Scientist: The target is the plasmid stabilization system protein.

Target sequence: MYHVLISKKAKKFLKNLDFKRRARVLKVLETLEENPIPFRLYDMKKLEGMENAYRIRIGKLRITYELHLNDFLIKVRYIGPREGAYK

Starting antibody Fv: VH: QVQLVQSGAEVKKPGASVKLSCKASGFTSNLLEFSWVRQAPGQGLEWMGEIHQLLGSTNYAQKFQGRVTITADTSTSTAYMELSSLRSEDTAVYYCARPVIYQPRGRGPLHIPIAESWGQGTLVTVSS VL: DIQMTQSPSSLSASVGDKVTITCHASQGISSYLAWYQQKPGKAPKPLIYAASNLLSGVPSRFSGGGSGADYTLTISSLQPEDFATYYCQQVYTDRATFGQGTKVEIK

Structure prediction before any mutation:
């Protein structure tokens, strides 16, 4: 139902990620298409100070995305280690 | 569940190229991979390659490197496979498939792509 | 690419027989293995993922096992609808490969 868009930086990170960790991230993105706030499935939180922005933790990796309900869009802004989130 | 509809059978001469299509319907995700698998008459399945729509990247089996080109059009949910310099041993049924990522018991680190949906197959015959 | 070798290439069996098919990978694949069933004139269908997990709707007479480089598919009591060709596939790398197939025929 929702379409996932990915930033240039997050796309580059995914391309360079090993196959197995990439599969884990892609599974999360698949889940977001039907369940945009999968709080019962993943360790996640809403980011304060930003409208409809969320962070999901996958091991040492973080996925940060914006949910645009009216456009049925999910904009993935960051995929990477904790230190790099929102630089 | 996604349905995959492939283009019709082709007859080609040696040295020609063929371009096959595979349209996904019922589920229009830009995350979906397309993979291509062929099967010569009386022979086994042979994985040819894949395209990842989100990343815009391809992976090809070593055997087909340089002869196969896999592309996709996200706006039409259609993948294409072009095989060049055709020879008689390229006579086969060509399938497209879409993997889905499975996680045993819904948790843990193991994530396995499984070709859940397959097209009906397209026969390509290469003869003089 | 990882080479997958199935054994046997074909077998003849009767309804009710126990059938075991093996799959050997040219390196360890850490249970990144799937099994597919294909009937004549049809596309393959997945049976098992991650070496031992049945997909939904697959009868419980099918089971998978193994680890490392060596895996098995077992049909505990062969039924008429199980006469087909079976393929293993590794998905340990982004260049998947199939085994050559095992044809299970009626005796």
């Amino acid at each position: 139902m929702y379409h996932v868009l990915i930033s240039k930086k997050a796309k580059k990170f995914l391309k360079n990620l090993d196959f197995k960790r990439r599969a884990r991230v892609l599974k999360v993105l698949e889940t977001l298409e039907e369940n945009p706030i999968p709080f019962r499935l993943y360790d996640m939180k809403k980011l304060e100070g930003m409208e409809n922005a969320y962070r999901i933790r996958i091991g040492k990796l973080r996925i940060t995305y914006e949910l645009h309900l009216n456009d049925f869009l999910i904009k993935v802004r960051y995929i990477g280690p904790r230190e790099g989130a929102y630089k | 569940q996604v349905q995959l509809v492939q283009s019709g059978a082709e007859v080609k001469k040696p040295g020609a190229s063929v371009k096959l299509s595979c349209k996904a319907s019922g589920f229009t995700s830009n995350l979906l991979e397309f993979s291509w698998v062929r099967q010569a008459p009386g022979q086994g399945l042979e994985w040819m390659g894949e395209i990842h729509q989100l990343l815009g990247s391809t992976n090809y089996a070593q055997k087909f490197q340089g002869r196969v080109t896999i592309t996709a059009d996200t706006s039409t949910s259609t993948a294409y496979m072009e095989l060049s310099s055709l020879r008689s041993e390229d006579t086969a049924v060509y399938y497209c498939a879409r993997p889905v990522i499975y996680q045993p018991r819904g948790r843990g680190p193991l994530h396995i792509p499984i070709a859940e949906s397959w097209g009906q197959g397209t026969l390509v015959t290469v003869s003089s | 690419d990882i080479q997958m070798t199935q054994s046997p290439s074909s077998l003849s069996a009767s309804v009710g027989d126990k059938v075991t098919i093996t799959c050997h990978a040219s390196q360890g694949i850490s249970s990144y293995l799937a099994w597919y069933q294909q009937k004549p004139g049809k596309a393959p269908k997945p049976l098992i993922y991650a070496a031992s997990n049945l997909l939904s709707g697959v009868p419980s007479r099918f089971s998978g096992g193994g680890s490392g480089a060596d895996y098995t598919l077992t049909i505990s009591s062969l039924q008429p609808e199980d006469f087909a060709t079976y393929y293993c596939q590794q998905v340990y790398t982004d260049r998947a490969t199939f085994g050559q197939g095992t044809k299970v025929e009626i005796k």

Colleague: All structures and binding effects here are computed estimates, and none has been tested experimentally.

Scientist: Round one, numbering sequentially along each chain. Briefly: VH N30S and binding?

Colleague: No real effect is predicted. In CDR-H1, N30 hydrogen-bonds to the backbone of the target's strand residue V4, and serine does the same. Either small polar side chain seems adequate, and the starting design stays.

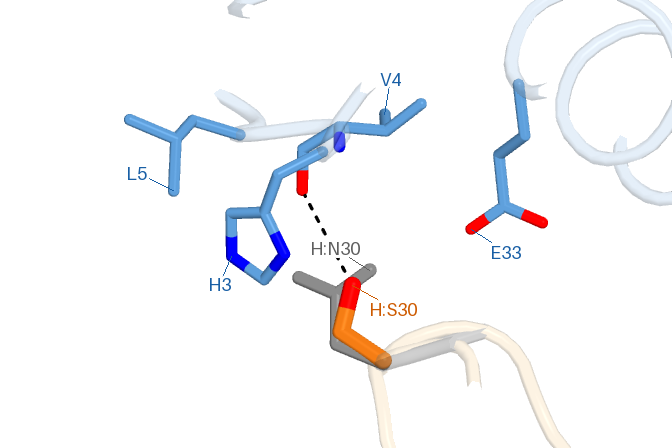
VH N30S near target H3, V4, L5 and E33, with the old side chain gray, the new one orange and target residues blue. In every panel, a dashed line is a polar contact in that particular model; a bond that most other predictions lack is treated as absent in the text.

Scientist: Tell me plainly whether VH S29A + VH L54A + VL Y32R helps or harms binding.

Colleague: It harms predicted binding badly, leaving no reliable bound arrangement. Originally, VH S29 hydrogen-bonds to target E33, VH L54 rests against target I6, and VL Y32 lies against target K20. The edits remove a hydroxyl, shrink a hydrophobic side chain and put positive charge beside a lysine. Any could matter, and all are dropped.

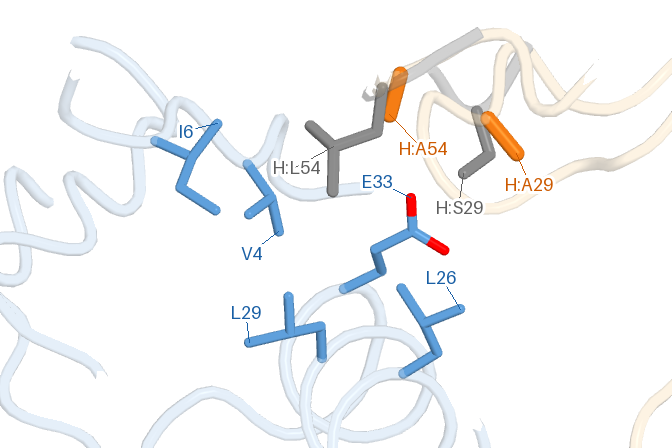
VH L54A and VH S29A, laid onto the earlier pose, with target V4, I6, L26, L29 and E33.

Scientist: Would you expect VL Y32W alone to destabilise the complex?

Colleague: Yes, the complex is likely destabilised. Tryptophan in CDR-L1 packs against target K20 as tyrosine does, and VH N30 even picks up contact with target H3. The contacts don't explain the decline. Tyrosine stays.

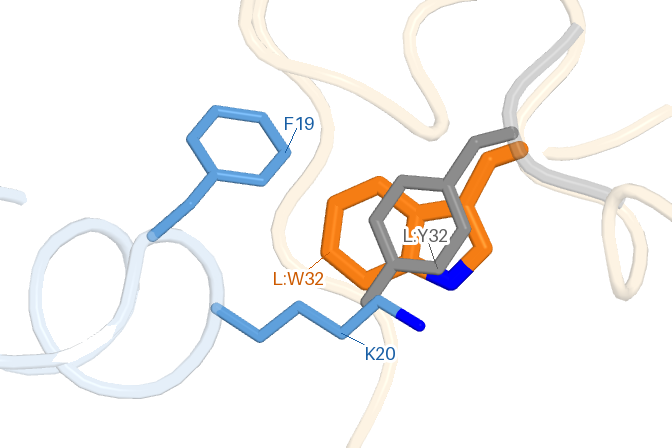
VL Y32W beside target F19 and K20.

Scientist: Might the VL V91I variant be expected to bind more poorly?

Colleague: Yes, much poorer binding is expected. This CDR-L3 valine only grazes target F19, yet with isoleucine the complex can't be modelled convincingly. The extra carbon may disturb packing among the antibody's loops, though the target contacts offer no explanation. Valine stays.

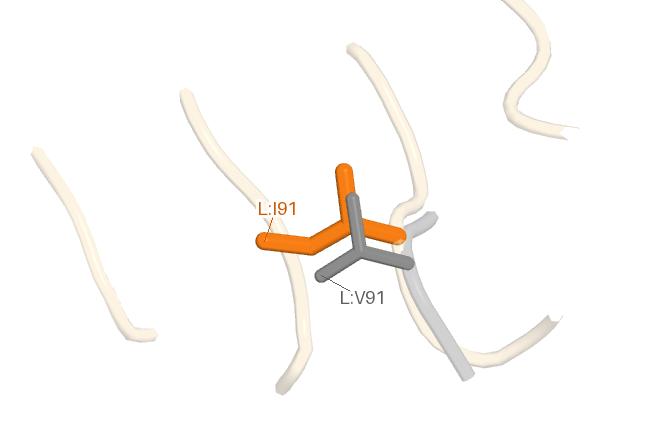
VL V91I, with no target residue close enough to be drawn.

Scientist: Is VH L55E a poorer binder than the best design so far?

Colleague: Yes, far poorer in the predictions. In CDR-H2, L55 nestles against the target's helical L14 and K15, with a backbone hydrogen bond to K15. Glutamate yields no dependable pose. An acid might seem to suit a nearby lysine, but this spot probably needs hydrophobic contact with L14 and the lysine's carbon chain. Leucine stays.

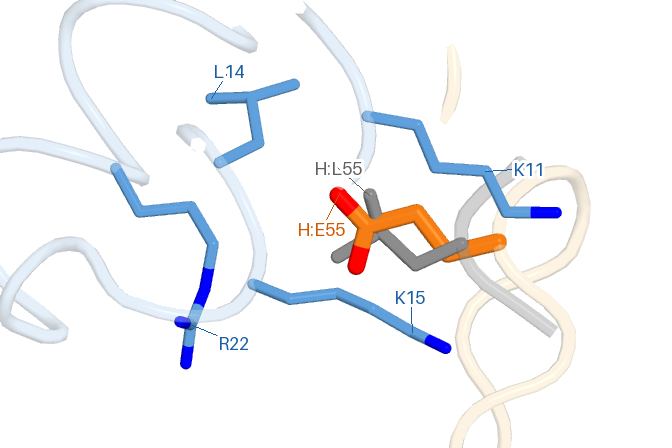
VH L55E, laid onto the earlier pose, with target K11, L14, K15 and R22.

Scientist: Tell me whether VH H111D affects binding.

Colleague: It seems to: predicted binding weakens. The CDR-H3 histidine lies across target A23, R24 and K27, whereas the aspartate variant has no clear placement. Despite the positive charges there, covering the helix with a ring may matter more than offering a short acid. We keep histidine.

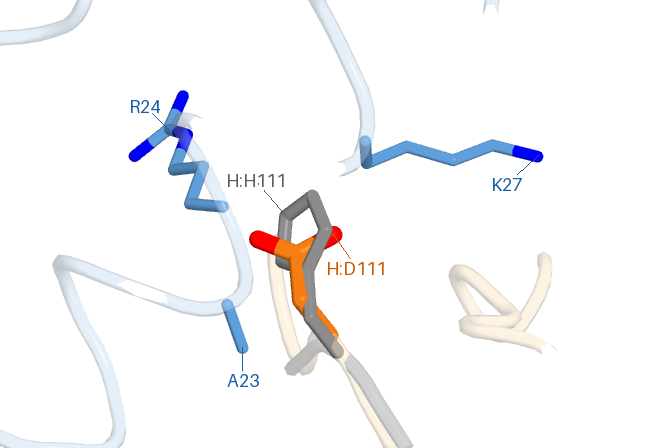
VH H111D beside target A23, R24 and K27.

Scientist: Briefly: VH I101M and binding?

Colleague: The edit severely impairs it, by prediction. I101, also in CDR-H3, fits against target A23, L26 and K27 and makes a backbone hydrogen bond to K27. With methionine, the binding mode becomes uncertain. Both are hydrophobic, so isoleucine's compact, branched shape may be what counts. It stays.

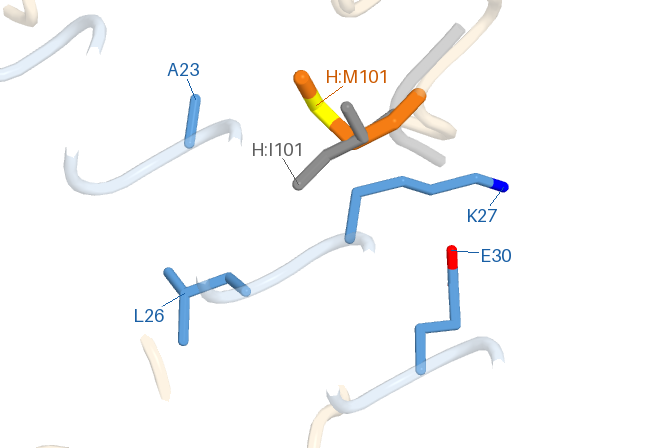
VH I101M among target A23, L26, K27 and E30.

Scientist: Does VH S29R + VH N30F + VH L54I help or harm?

Colleague: It harms modelled binding. VH R29 replaces a hydrogen bond to target E33 with salt bridges to E33 and E34. VH F30 gives up the bond to target V4, packs against Y2 and H3, and forms a backbone hydrogen bond with E33. VH I54 keeps the contact with target I6 and adds a backbone hydrogen bond to K11.

Elsewhere, VH L31 gains a backbone hydrogen bond to target E33, and VH L55 reaches target R22. These gains don't account for the outcome, and no single edit can be blamed. None is kept.

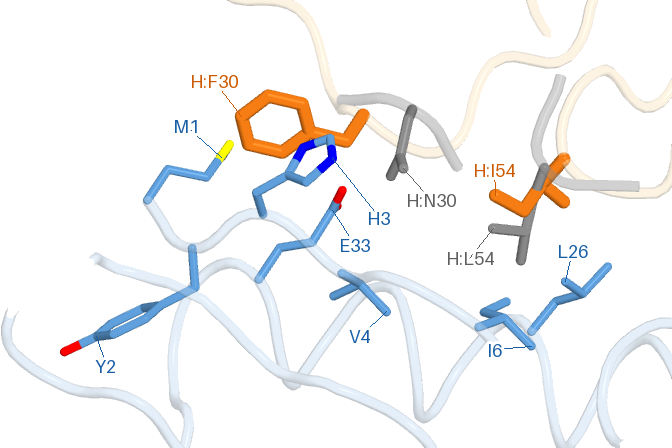
VH N30F and VH L54I with target M1, Y2, H3, V4, I6, L26 and E33.

Scientist: Would you expect VH F27W + VH L31M + VH I101L to destabilise the complex?

Colleague: Yes, it is likely destabilised a great deal, and no trustworthy pose emerges. VH F27 only brushes target E33, but VH L31 sits against target L29, E30 and E33, and VH I101 holds the same helix further along. Even substitutions that stay hydrophobic may spoil that fit, though their effects can't be separated. All are discarded.

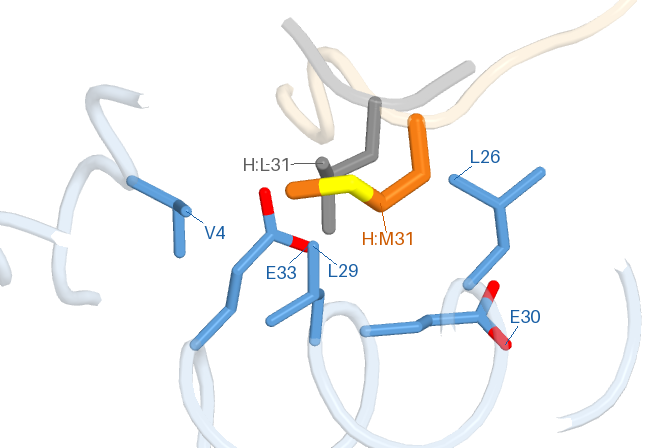
VH L31M among target V4, L26, L29, E30 and E33.

Scientist: Might VH L55D be expected to bind more poorly?

Colleague: Yes, far poorer binding is expected. Leucine's contacts with target L14 and K15 give way to an unresolved arrangement. Two acids of different lengths now fare similarly, supporting the inference that this position needs a nonpolar side chain. Leucine remains.

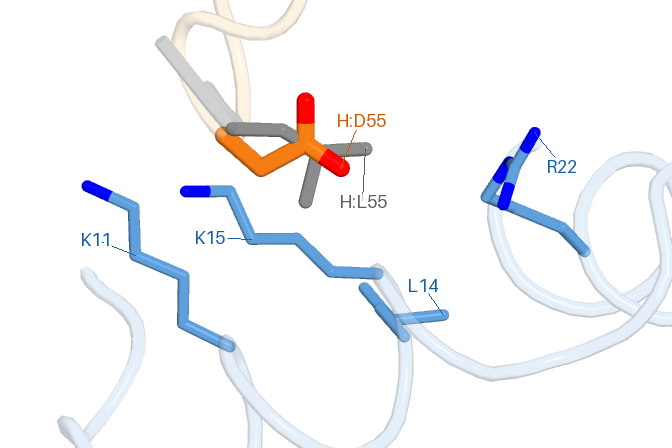
VH L55D, laid onto the earlier pose, with target K11, L14, K15 and R22.

Scientist: Is VH L31A a poorer binder than the best design so far?

Colleague: Yes, a much poorer one is predicted, with no convincing placement. Alanine is probably too short to cover target L29 and the carbon stems of E30 and E33 as leucine does. This lone edit suggests that CDR-H1 needs hydrophobic bulk here, so leucine stays.

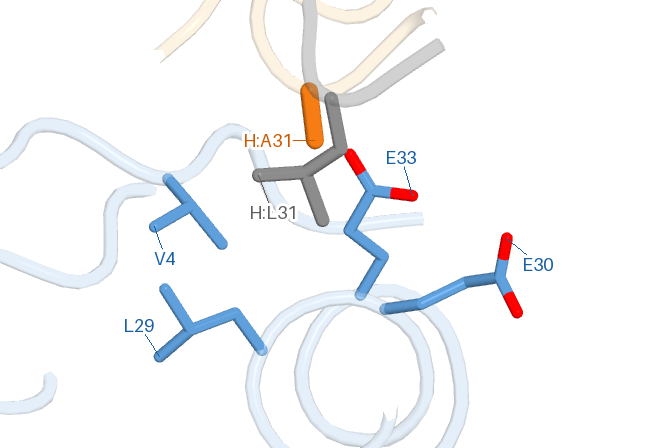
VH L31A among target V4, L29, E30 and E33.

Scientist: Tell me whether VH S57L affects binding.

Colleague: It seems to: predicted binding improves. The CDR-H2 serine scarcely reaches target K15, while leucine packs against target R22. Arginine has a nonpolar stretch below its charged tip, which plausibly suits leucine. This becomes the best design so far.

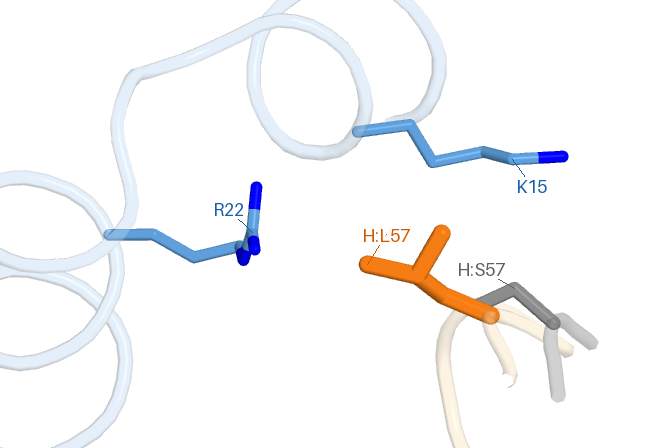
VH S57L beside target K15 and R22.

Scientist: Briefly: VH L57F + VL V91I + VL D94R and binding?

Colleague: The combination sharply impairs predicted binding, and the pose is left in doubt. Beforehand, VH L57 contacts target R22, while VL D94 rests on target F19 and VL V91 skims it. Arginine at VL 94 could be repelled by this basic region. But VL V91I is very damaging alone, so the other edits can't be judged. We stay with the VH S57L design.

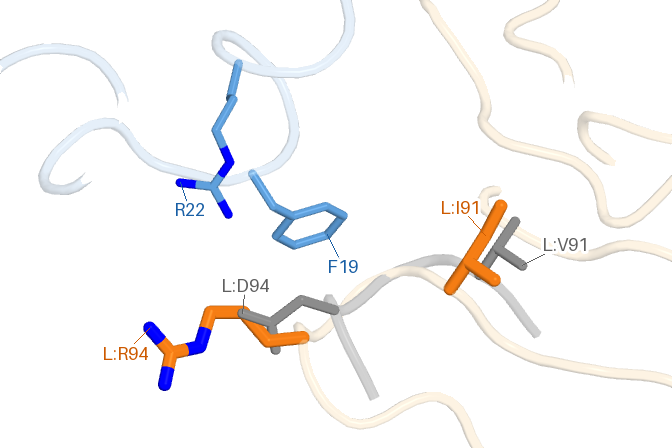
VL D94R and VL V91I with target F19 and R22.

Scientist: Tell me plainly whether VH G56D helps or harms.

Colleague: It helps, according to the predictions. Glycine has no consistent contact with the target, whereas aspartate forms a salt bridge with target K11. Unlike an acid at neighbouring VH 55, it adds a charge pair without sacrificing a hydrophobic side chain, which may explain the difference. It joins VH S57L in the best design so far.

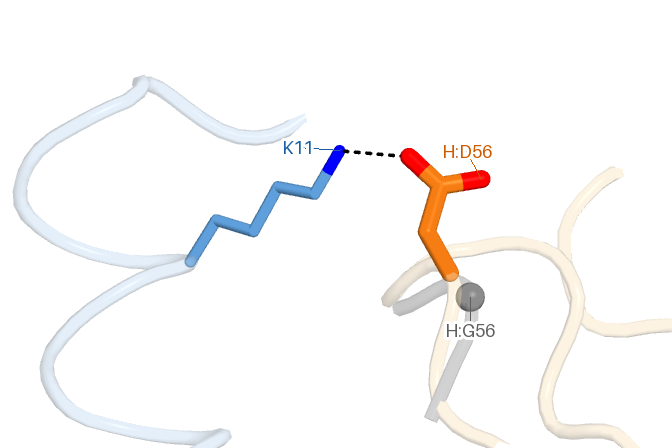
VH G56D beside target K11.

Scientist: Would you expect VH N30D + VH V100L + VH I101L to destabilise the complex?

Colleague: Yes, substantial destabilisation is likely, with no credible bound model. In the best design so far, VH N30 packs against target H3 and hydrogen-bonds to both it and the V4 backbone. Aspartate lacks that amide's hydrogen-bond donor. VH V100 hardly contacts target E30, while VH I101 sits on target A23, L26 and K27. Every variant replacing that isoleucine fares very poorly, making it a suspect, but leucine there is never tried alone. None of these edits is kept.

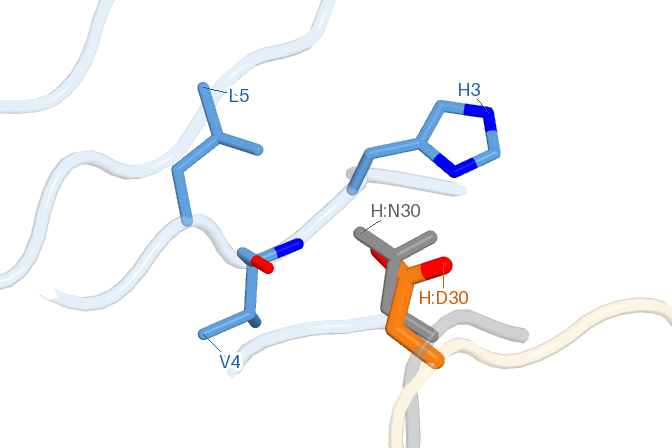
VH N30D near target H3, V4 and L5.

Scientist: Might VH E33I + VH V100R + VL Y32W be expected to bind more poorly?

Colleague: No; it should bind better. At VH 100, a marginal valine contact becomes an arginine that packs against target E30 and forms a salt bridge with it. VH E33 just grazes target L26, and its isoleucine replacement makes no lasting target contact. VL W32 covers target F19 as well as K20. VH L55 also gains packing with target K11 and regains its backbone hydrogen bond to K15.

The new charge pair is a plausible contributor, but no edit can claim the credit. VL Y32W alone weakens predicted binding in the starting design, so it may depend on context or be outweighed here. All three are kept.

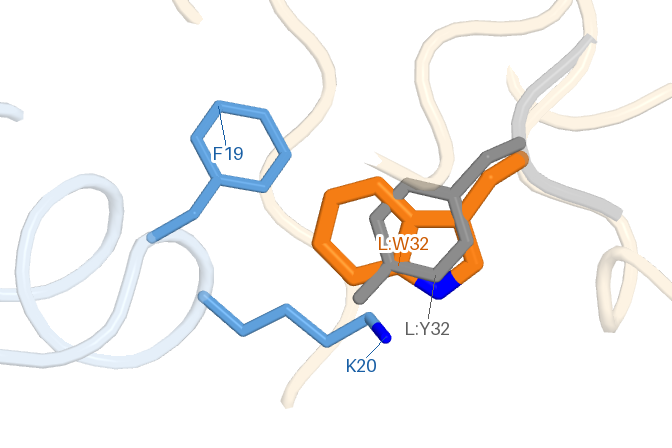
VL Y32W next to target F19 and K20.

Scientist: Which design is best overall?

Colleague: That last one, carrying VH E33I + VH G56D + VH S57L + VH V100R + VL Y32W. Its predicted binding is far better than the start's, although the modelled interface is only moderately certain.

Final sequence: VH: QVQLVQSGAEVKKPGASVKLSCKASGFTSNLLIFSWVRQAPGQGLEWMGEIHQLLDLTNYAQKFQGRVTITADTSTSTAYMELSSLRSEDTAVYYCARPRIYQPRGRGPLHIPIAESWGQGTLVTVSS VL: DIQMTQSPSSLSASVGDKVTITCHASQGISSWLAWYQQKPGKAPKPLIYAASNLLSGVPSRFSGGGSGADYTLTISSLQPEDFATYYCQQVYTDRATFGQGTKVEIK

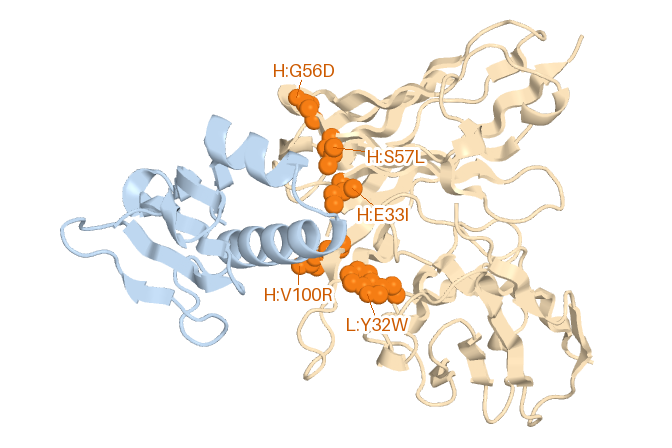
The whole final complex, with the target pale blue, the binder pale orange and side chains that differ from the start as orange spheres.

Scientist: What does this target want from a binder?

Colleague: The predictions favor well-fitted hydrophobic side chains against its helices: VH L31 on target L29, E30 and E33, VH L55 on L14 and K15, VH I101 on A23, L26 and K27, and VH L57 on R22. They also favor the ring of VH H111 over an acid. VH L54 covers target I6, while VH P113 and VL W32, Y92 and D94 surround target F19 and K20, though their separate contributions are uncertain.

Polar groups fit around this packing: VH S29 bonds to target E33, a small polar VH 30 meets the V4 backbone, and VH R98 and R100 pair with target E30. Aspartate at VH 56 is favored too, although its salt bridge to target K11 isn't evident in the final model.

The predictions argue against acids at VH 55 or 111, alanine at VH 31, methionine at VH 101 and isoleucine at VL 91. They favor adding packing or complementary charge where a side chain contributes little, while preserving the hydrophobic contacts already in place.